The binder covered a largely hydrophobic stretch of β-strands, bordered by loops, on a pyridoxamine 5'-phosphate oxidase family protein from Amycolatopsis.

Target sequence: MKDPQPLPVPECRRLLAQCPLGRLIFTEGAMPTARPVNFFVHHNDIVVRAARDGVLAALDEQVVALEIDSLDTGSEAGWSVVAVGKAELVRDPERLALYTDPHQRPWVQGEESVVLRIPIKIVTGRRLSSAVCAVG

Starting sequence of the 89-residue minibinder: SDEEEDRAELEELERETQELIDEYNENGGEVVTEDMVRRARRIARALIRLIERLLRRHGGDVNAPLVVRAANAGFLISFLLDALIFIYN

Modelled complex:
């Protein structure tokens, strides 16, 4: 059996809905960059909270990717999922009020924040078989 | 004009990319044909050439609007091509 194997799209979406933390992948000044972010899924959108004047707020209208994984060297197979879309920066308080983080992470009090909304255009998942790791 | 021609080429490549995305999503990402991979490779190569030409025309300015738009198209096709190759093989 060749490694890796495809994950079906429904499983990719289930994993995205379960994970609270991912890596946002984007280009800044012609350089690839990856940044850990808290995120959640709202309908077909990946939603990332961002500081209003922070690096993520500059990604409006940019194509970005969000990656999640579980890479375990034990006896269980690992997996990874990548979702790609064009980011939209949401600043409007009425739109922001529609987002409820299903992981129930608190907002930082007194900090102005915005949302980077990433409608999913492509999702791809890979299941990785792992070699048996001889642990003690 | 040269800019109008480049913009038209970029718009065509964006449209072709979206057609491939739609085909990929229509089948749940489970069915990928050799034709899809070939089309994605062609689009990616054309975008690389277009990006290089646009950068040259704009004095290396990576922030020129048409350069940025082309770079976003390149980012998108790169992920699509990777997914297509993975599933096809």
């Amino acid at each position: 059996m060749k490694d890796p194997q495809p994950l079906p799209v429904p499983e990719c979406r289930r994993l995205l809905a379960q994970c609270p933390l991912g890596r946002l992948i984007f280009t800044e000044g012609a350089m690839p960059t990856a940044r850990p972010v808290n995120f959640f899924v709202h309908h077909n959108d990946i939603v990332v909270r961002a500081a209003r004047d922070g690096v993520l707020a500059a990604l409006d209208e940019q194509v970005v990717a969000l990656e999640i994984d579980s890479l375990d060297t034990g006896s269980e197979a690992g997996w990874s999922v990548v979702a790609v879309g064009k980011a939209e920066l949401v600043r409007d308080p009425e739109r922001l009020a529609l987002y409820t983080d299903p992981h129930q992470r608190p907002w930082v009090q007194g900090e102005e924040s915005v949302v980077l909304r990433i409608p999913i255009k492509i999702v791809t998942g890979r299941r990785l078989s792992s070699a048996v790791c001889a642990v003690g | 004009s040269d800019e109008e021609e480049d913009r038209a080429e970029l718009e065509e490549l964006e449209r072709e990319t979206q057609e491939l995305i739609d085909e990929y999503n229509e089948n749940g990402g489970e069915v990928v044909t050799e034709d899809m991979v070939r089309r994605a490779r062609r689009i990616a190569r054309a975008l690389i050439r277009l990006i290089e030409r646009l950068l040259r025309r704009h004095g290396g300015d990576v922030n020129a609007p048409l350069v940025v738009r082309a770079a976003n198209a390149g980012f998108l096709i790169s992920f699509l091509l990777d997914a297509l190759i993975f599933i096809y093989n």

Helix 3 of the binder lay across these strands, from target Q62 and V63 at one end to R126 and the P4–P6 loop at the other, while helix 1 met target K121–V123. No laboratory measurements were made: every structure and every effect on binding was computed.

## Variant 1: N72S/F79M

Both substitutions lay in helix 3. N72 had touched target Q62 and V63 and hydrogen-bonded to the V63 backbone, while F79 had covered target A65, V82 and V84. In the prediction, N72S/F79M appeared to improve binding, and both were carried forward. S72 kept the backbone bond but left Q62, and M79 touched only V84. Elsewhere, binder Y24 lost its hydrogen bond to the target V123 backbone, A83 left target T124, and F86 left target Q5. These losses did not explain the gain, which could not be credited to either substitution alone.

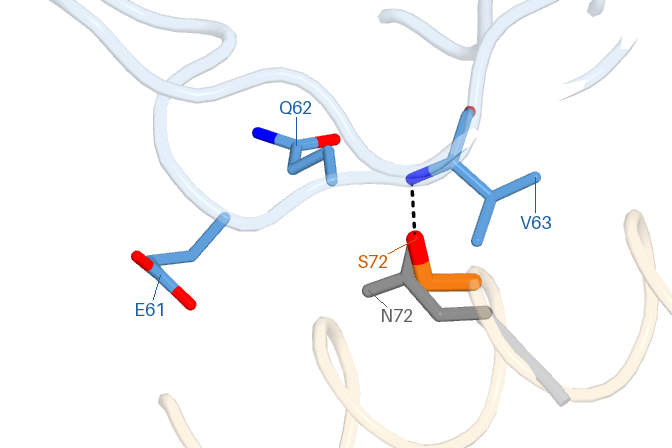
N72S beside target E61, Q62 and V63, with the old side chain in gray, the new one in orange and target residues in blue. The close-ups each come from a single predicted structure, whose polar contacts are dashed; the text counts only contacts that most of the models share.

## Variant 2: L76M

L76, in helix 3, had rested against target V63 and K121. For this binder, L76M was predicted to be roughly binding-neutral, and leucine was retained. Methionine kept those contacts and also reached target V84 and G85; its greater flexibility may have offset the added packing.

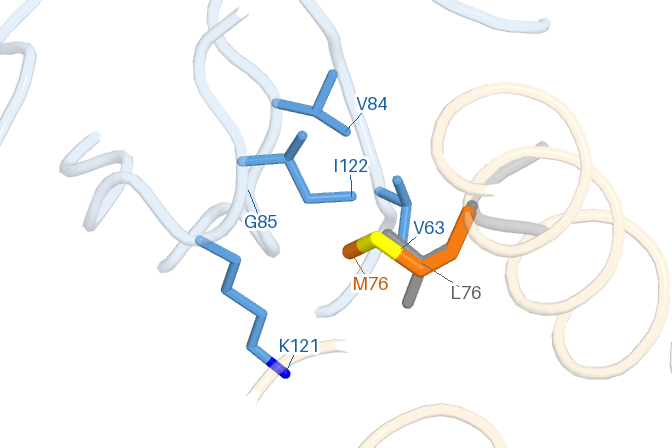
L76M among target V63, V84, G85, K121 and I122.

## Variant 3: Q18D/F86A

Q18 in helix 1 had hydrogen-bonded to target K121, and F86 in helix 3 had lain against target P4, P6 and R126. Following Q18D/F86A, the binder was expected to bind far less tightly, and the pair was dropped. The variant could not be placed reliably on the target. Aspartate may have been too short to replace glutamine, and alanine lacked a ring to cover the prolines.

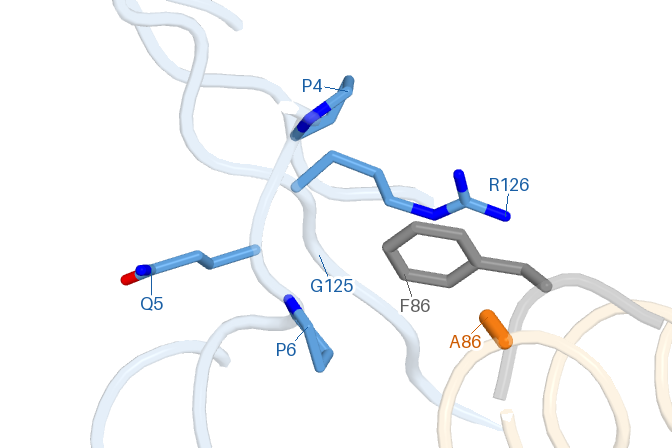
F86A near target P4, Q5, P6 and R126.

## Variant 4: N25F/L76Y

N25 in helix 1 had hydrogen-bonded to the backbone of target K121, and L76 had touched target V63 and K121. According to the prediction, the N25F/L76Y variant bound far worse than the best design so far and was discarded. Its binding geometry was uncertain. A phenylalanine side chain could not supply that hydrogen bond, and tyrosine may have been too bulky where leucine and methionine had fitted.

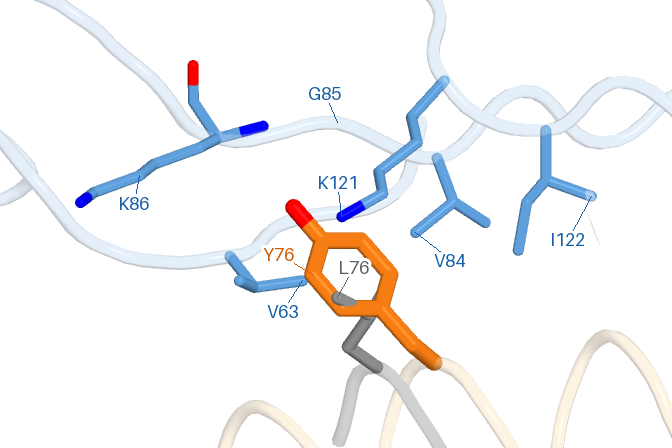
L76Y among target V63, V84, K86, K121 and I122.

## Variant 5: G28D

G28, in a binder loop, had only grazed target V9. G28D left the modelled interaction essentially unchanged and was not adopted. Aspartate made fuller contact with V9, and binder A83 regained target T124, but a carboxylate probably had little to gain beside a nonpolar side chain.

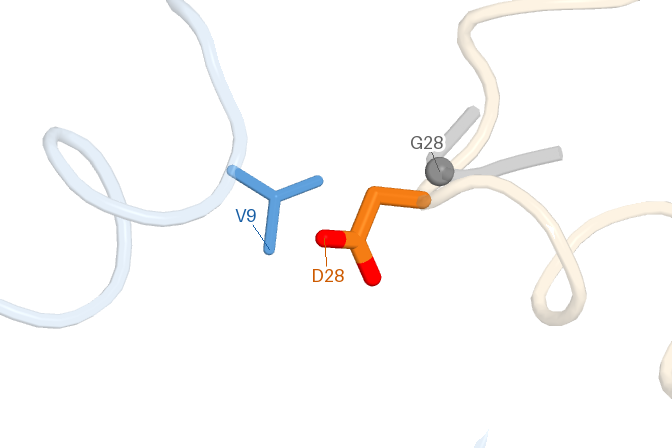
G28D beside target V9.

## Variant 6: R49E/S72Q

R49, in helix 2, had made no persistent target contact, whereas S72 had touched target V63 and bonded to its backbone. R49E/S72Q appeared to impair predicted binding severely and was rejected. E49 also lacked a lasting contact. Q72 kept the V63 interactions, touched target Q62 and hydrogen-bonded to target T27 and Q62, while binder A83 met target T124. These added contacts did not account for the loss, which might have reflected the cost of burying a longer polar side chain or the charge reversal in helix 2.

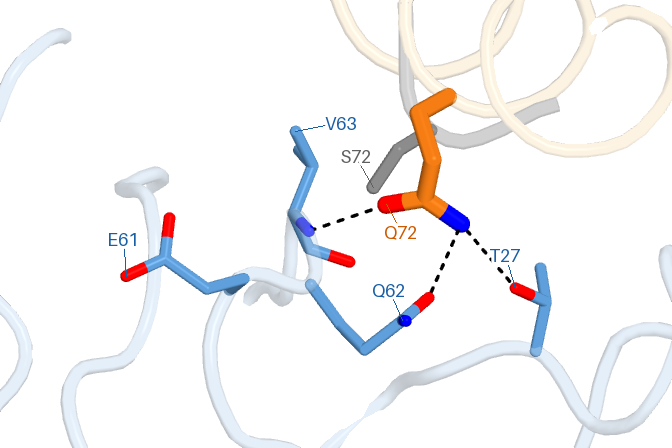
S72Q near target T27, E61, Q62 and V63.

## Variant 7: M79V/F86Y

In helix 3, M79 had touched target V84, and F86 target P4, P6 and R126. For this binder, M79V/F86Y was computed to hinder binding greatly, so neither was kept. No dependable arrangement of the complex emerged. Valine, short and β-branched, may have suited the helix poorly, and tyrosine added a polar group, but this variant could not separate their effects.

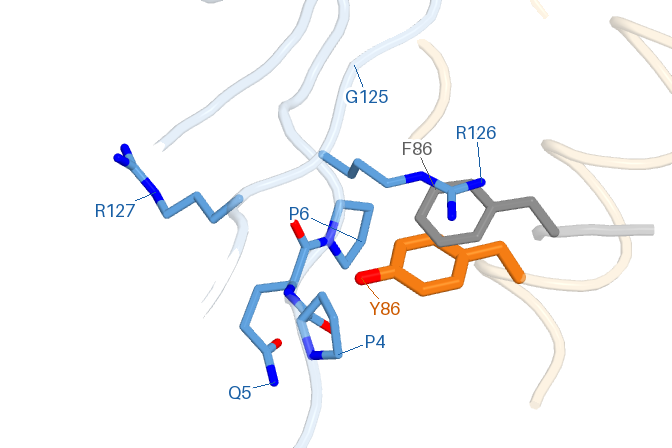
F86Y, from the paired substitution, near target P4, P6, R126 and R127.

## Variant 8: F86Y

F86Y was next made alone, adding a hydroxyl to the ring that had lain against target P4, P6 and R126. Following this substitution, the binder was predicted to bind far less tightly, and phenylalanine stayed. Y86 kept P6 and R126 but lost P4; binder I87 also left target P6, although A83 gained target T124. The hydroxyl probably shifted the ring away from the proline loop. F86Y could thus have accounted for the preceding result without M79V.

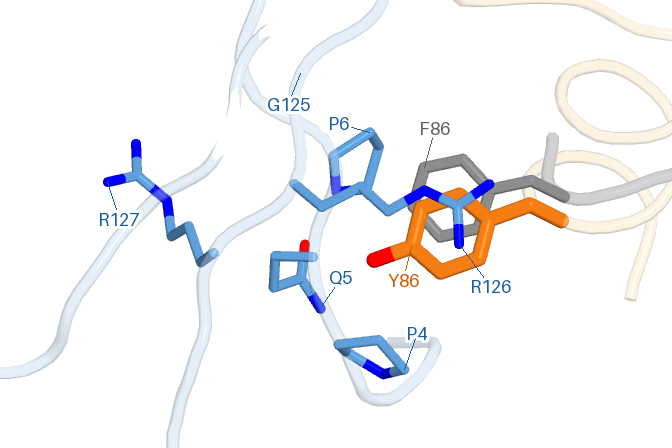
F86Y alone, near target P4, Q5, P6 and R126.

## Variant 9: I21D/V68T

I21 in helix 1 had packed against target K121 and I122, and V68 in helix 3 against target Q62. According to the prediction, the I21D/V68T variant bound much worse than the best design so far and was set aside. Its position on the target was unresolved. Burying a charge against I122 was a plausible cause, although the more polar threonine may have contributed.

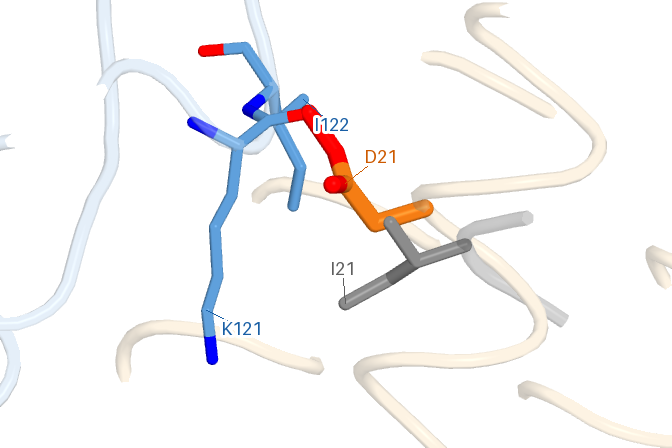
I21D beside target K121 and I122.

## Variant 10: Y24A

Y24, in helix 1, had leaned on target I122. The main finding for Y24A was that it greatly weakened the predicted interaction, so tyrosine was retained. Alanine made no lasting target contact, and binder I87 lost target P6. A change in another helix suggested that the ring helped to seat the binder as a whole.

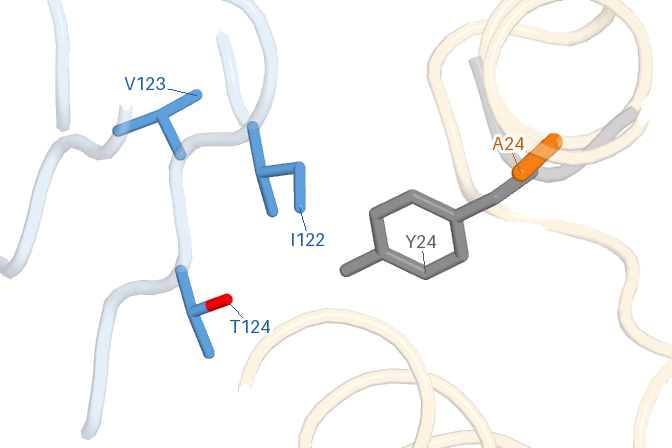
Y24A near target I122, V123 and T124.

## Variant 11: F75M

F75, in helix 3, had covered the hydrophobic patch of target I25, V63 and V64. In the model, F75M appeared to impair binding, and it was not kept. Methionine reached the same residues, and binder A83 gained target T124, so the contacts alone did not explain the decline. A flexible chain probably covered the patch less fully than a broad, rigid ring.

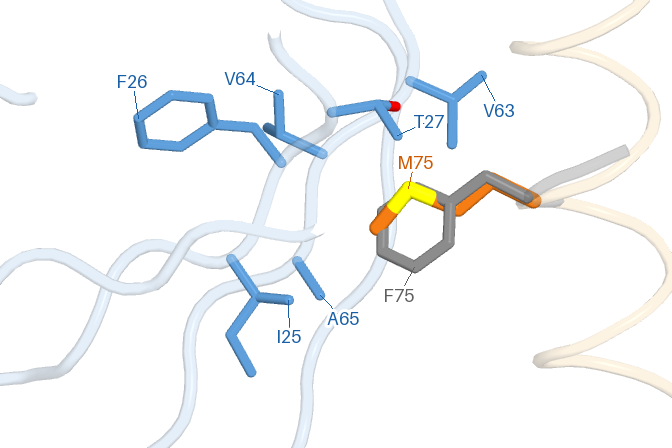
F75M over target I25, V63, V64 and A65.

## Variant 12: F75I

The same ring over target I25, V63 and V64 was then replaced with isoleucine. For this binder, F75I was predicted to hinder binding severely and was rejected. I75 touched only V63. Since the longer methionine had cost less, reach and shape seemed to matter here as well as hydrophobicity.

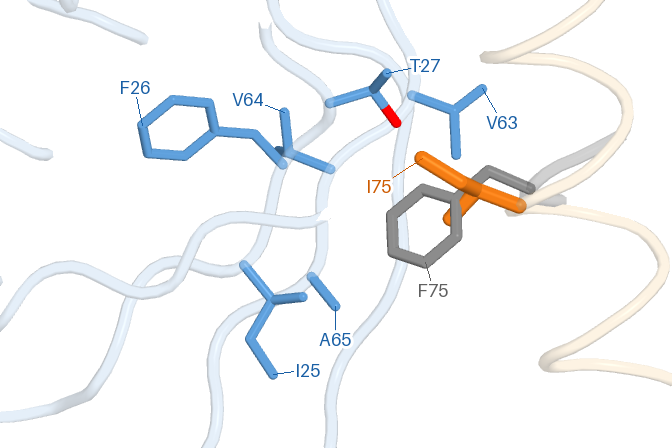
F75I over target I25, V63, V64 and A65.

## Variant 13: I21L

I21, which had touched target K121 and I122, was exchanged for its isomer. Following I21L, the binder was expected to bind far less tightly, and isoleucine remained. Leucine held I122 but lost K121. With size and hydrophobicity nearly unchanged, the branch point of the side chain probably determined the fit against this strand.

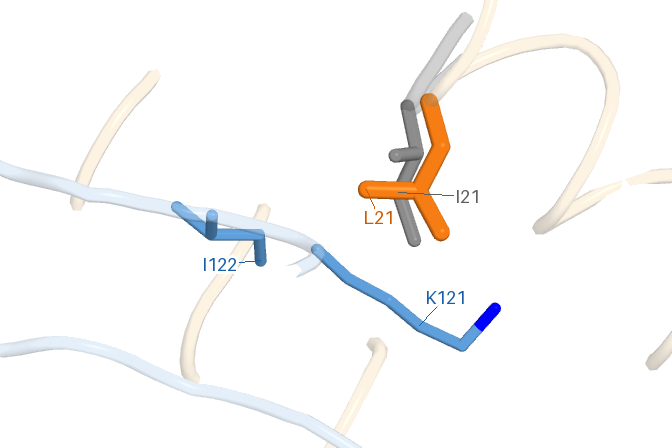
I21L beside target K121 and I122.

## Variant 14: A71I

A71, in helix 3, had made no consistent contact with the target. According to the prediction, the A71I variant bound better than the best design so far, which it replaced. I71 packed against target T27 and A30, probably filling space that alanine had left open. Binder Y24 lost target I122 despite the gain, hinting that the cost of Y24A had involved more than that contact.

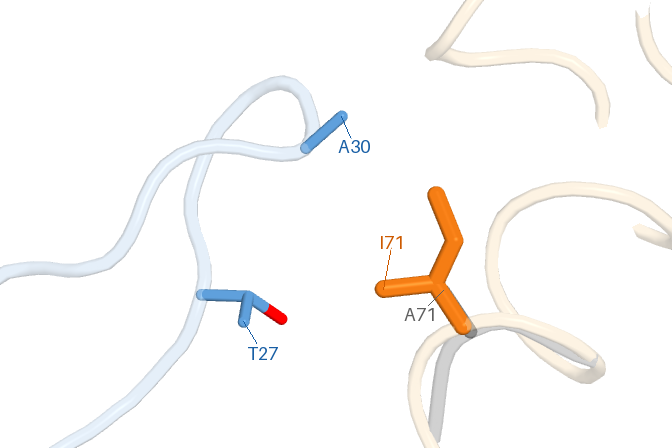
A71I beside target T27 and A30.

## Variant 15: V68A

V68, a helical turn from the new I71, had rested on target Q62. V68A weakened the computed interaction and was not carried forward. Alanine no longer held Q62, and I71 lost target T27, although Y24 regained target I122. Valine may therefore have both covered Q62 and helped to position I71.

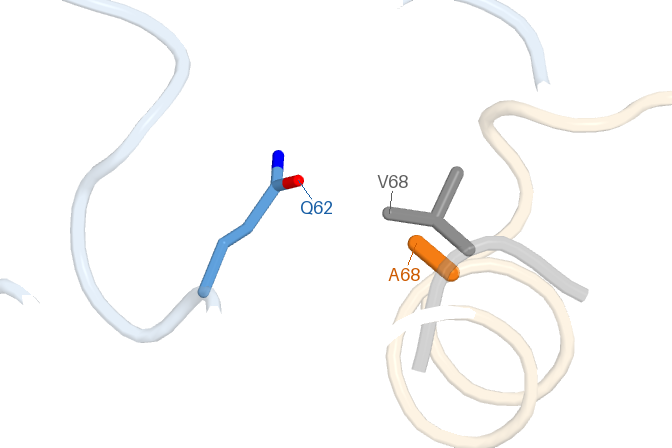
V68A beside target Q62.

## Variant 16: Q18R/L76K

Q18 had hydrogen-bonded to target K121, and L76 had packed against that lysine and target V63. Q18R/L76K appeared to impair predicted binding greatly and was discarded. The complex could not be modelled with confidence. Both new positive charges may have been repelled by K121, and K76 also brought a charge to a site that had accepted nonpolar chains.

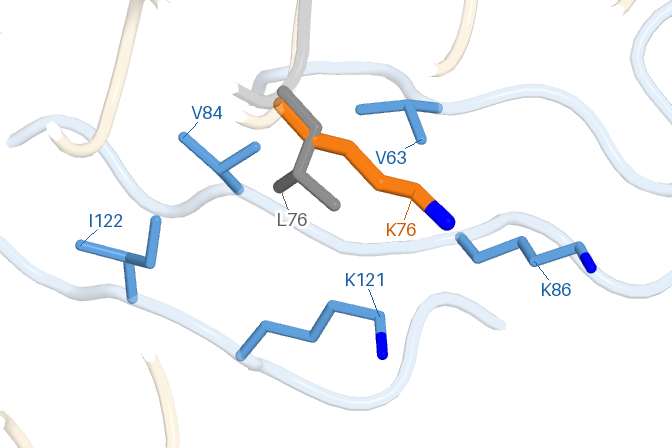
L76K, superimposed on the earlier design's pose, among target V63, V84, K86, K121 and I122.

## Variant 17: I21Q/M79V

I21 had contacted target K121 and I122, and M79 target V84. For this binder, I21Q/M79V was predicted to hinder binding strongly, and neither was adopted. No reliable placement was found. A polar side chain at the sensitive position 21 was a likely contributor, while the effect of M79V, never made alone, remained unknown.

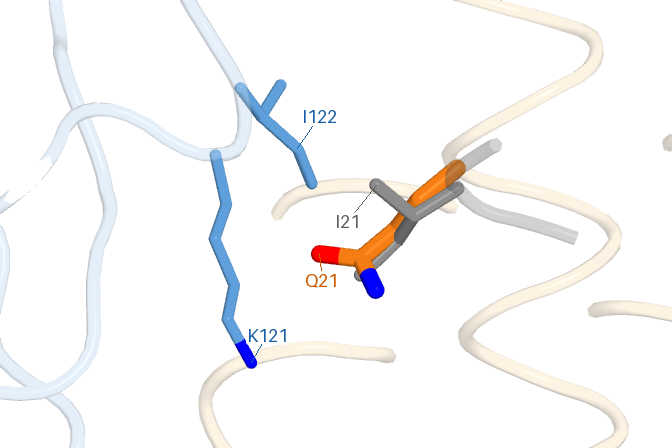
I21Q beside target K121 and I122.

## Variant 18: V62T/I87M

V62, in a binder loop, had touched target G29 and A30, and I87 in helix 3 had touched target P6. Following V62T/I87M, the binder was expected to bind about as tightly as the best design so far, which stayed unchanged. Both new residues preserved those contacts, suggesting that these peripheral sites tolerated side chains of similar size.

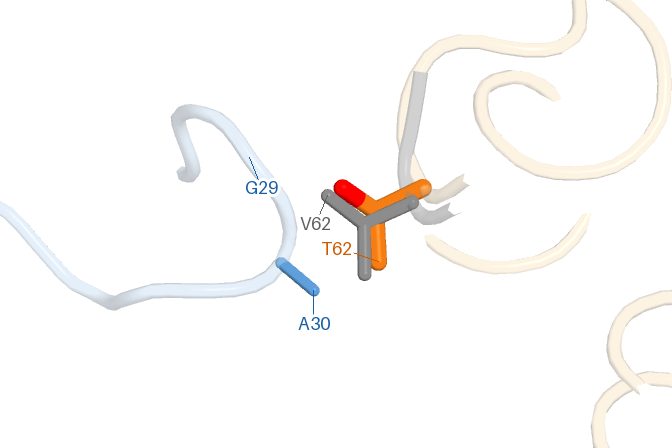
V62T beside target G29 and A30.

## Variant 19: Q18P/N63M

Q18 had hydrogen-bonded to target K121, while the binder loop residue N63 had merely brushed target G29. The key result was that Q18P/N63M greatly weakened the predicted interaction, and it was rejected. M63 remained marginal, P18 made no sustained contact, and binder I21 and L76 both lost K121. Proline probably distorted helix 1 as well as removing the hydrogen bond, although its effect was not isolated.

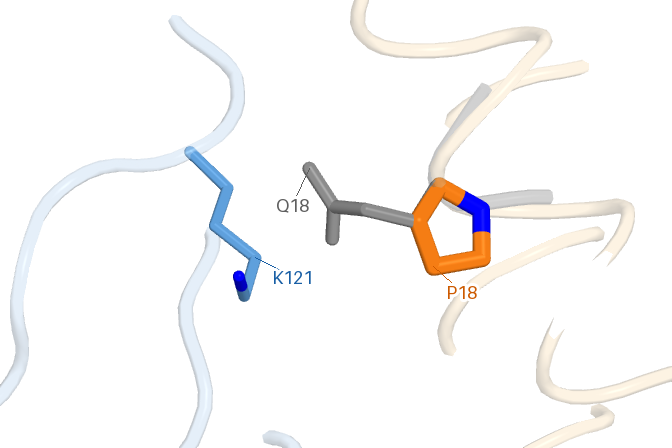
Q18P beside target K121.

## The resulting design and the target's preferences

The best design overall was variant 14, which carried A71I/N72S/F79M. It was predicted to bind far better than the starting design, through a confidently modelled interface.

Final sequence: SDEEEDRAELEELERETQELIDEYNENGGEVVTEDMVRRARRIARALIRLIERLLRRHGGDVNAPLVVRAISAGFLISMLLDALIFIYN

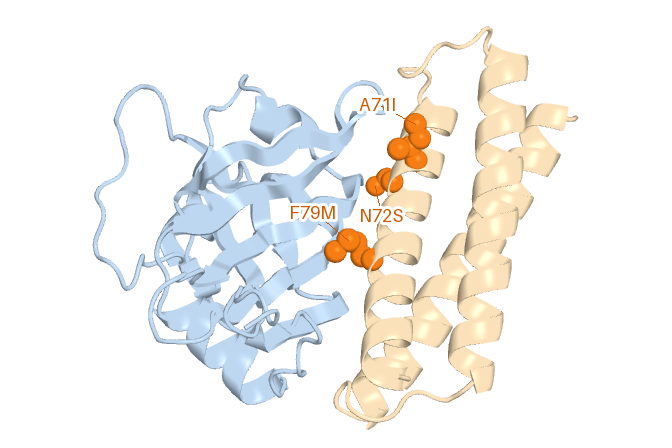
The final complex, with the target in pale blue, the binder in pale orange and the A71I/N72S/F79M side chains as orange spheres.

The predictions favored a closely fitted, mostly nonpolar face on helix 3. Phenylalanine was preferred at binder position 75, over target I25 and V63–A65, and at 86, against target P4–P6, T124 and R126. Isoleucine at 71, beside target T27 and A30, and valine at 68, on target Q62, each outperformed alanine. Leucine or methionine served at 76, against target V63 and K121. S72, bonded to the target V63 backbone, and M79, on target V84, were favored as a pair. Binder L80 and A83 packed against target I122 and T124, respectively, and D82 formed a salt bridge with target R126, but these positions were never varied.

In helix 1, the predictions favored isoleucine at 21, against target K121 and I122, and tyrosine over alanine at 24. Binder Q18 and N25 supplied hydrogen bonds to target K121, though both were tested only in paired substitutions. Binder positions 28, 62 and 87 tolerated the changes tried.

The clearest changes to avoid, for predicted binding, were removing the rings at 24 or 75, adding a hydroxyl at 86, moving the branch point at 21 and shortening 68. Paired substitutions also cautioned against positive charges near target K121, polar residues at binder position 21 and proline in helix 1. Added contacts were not in themselves rewarded: this surface appeared to favor nonpolar side chains whose shape and reach matched the patch beneath them.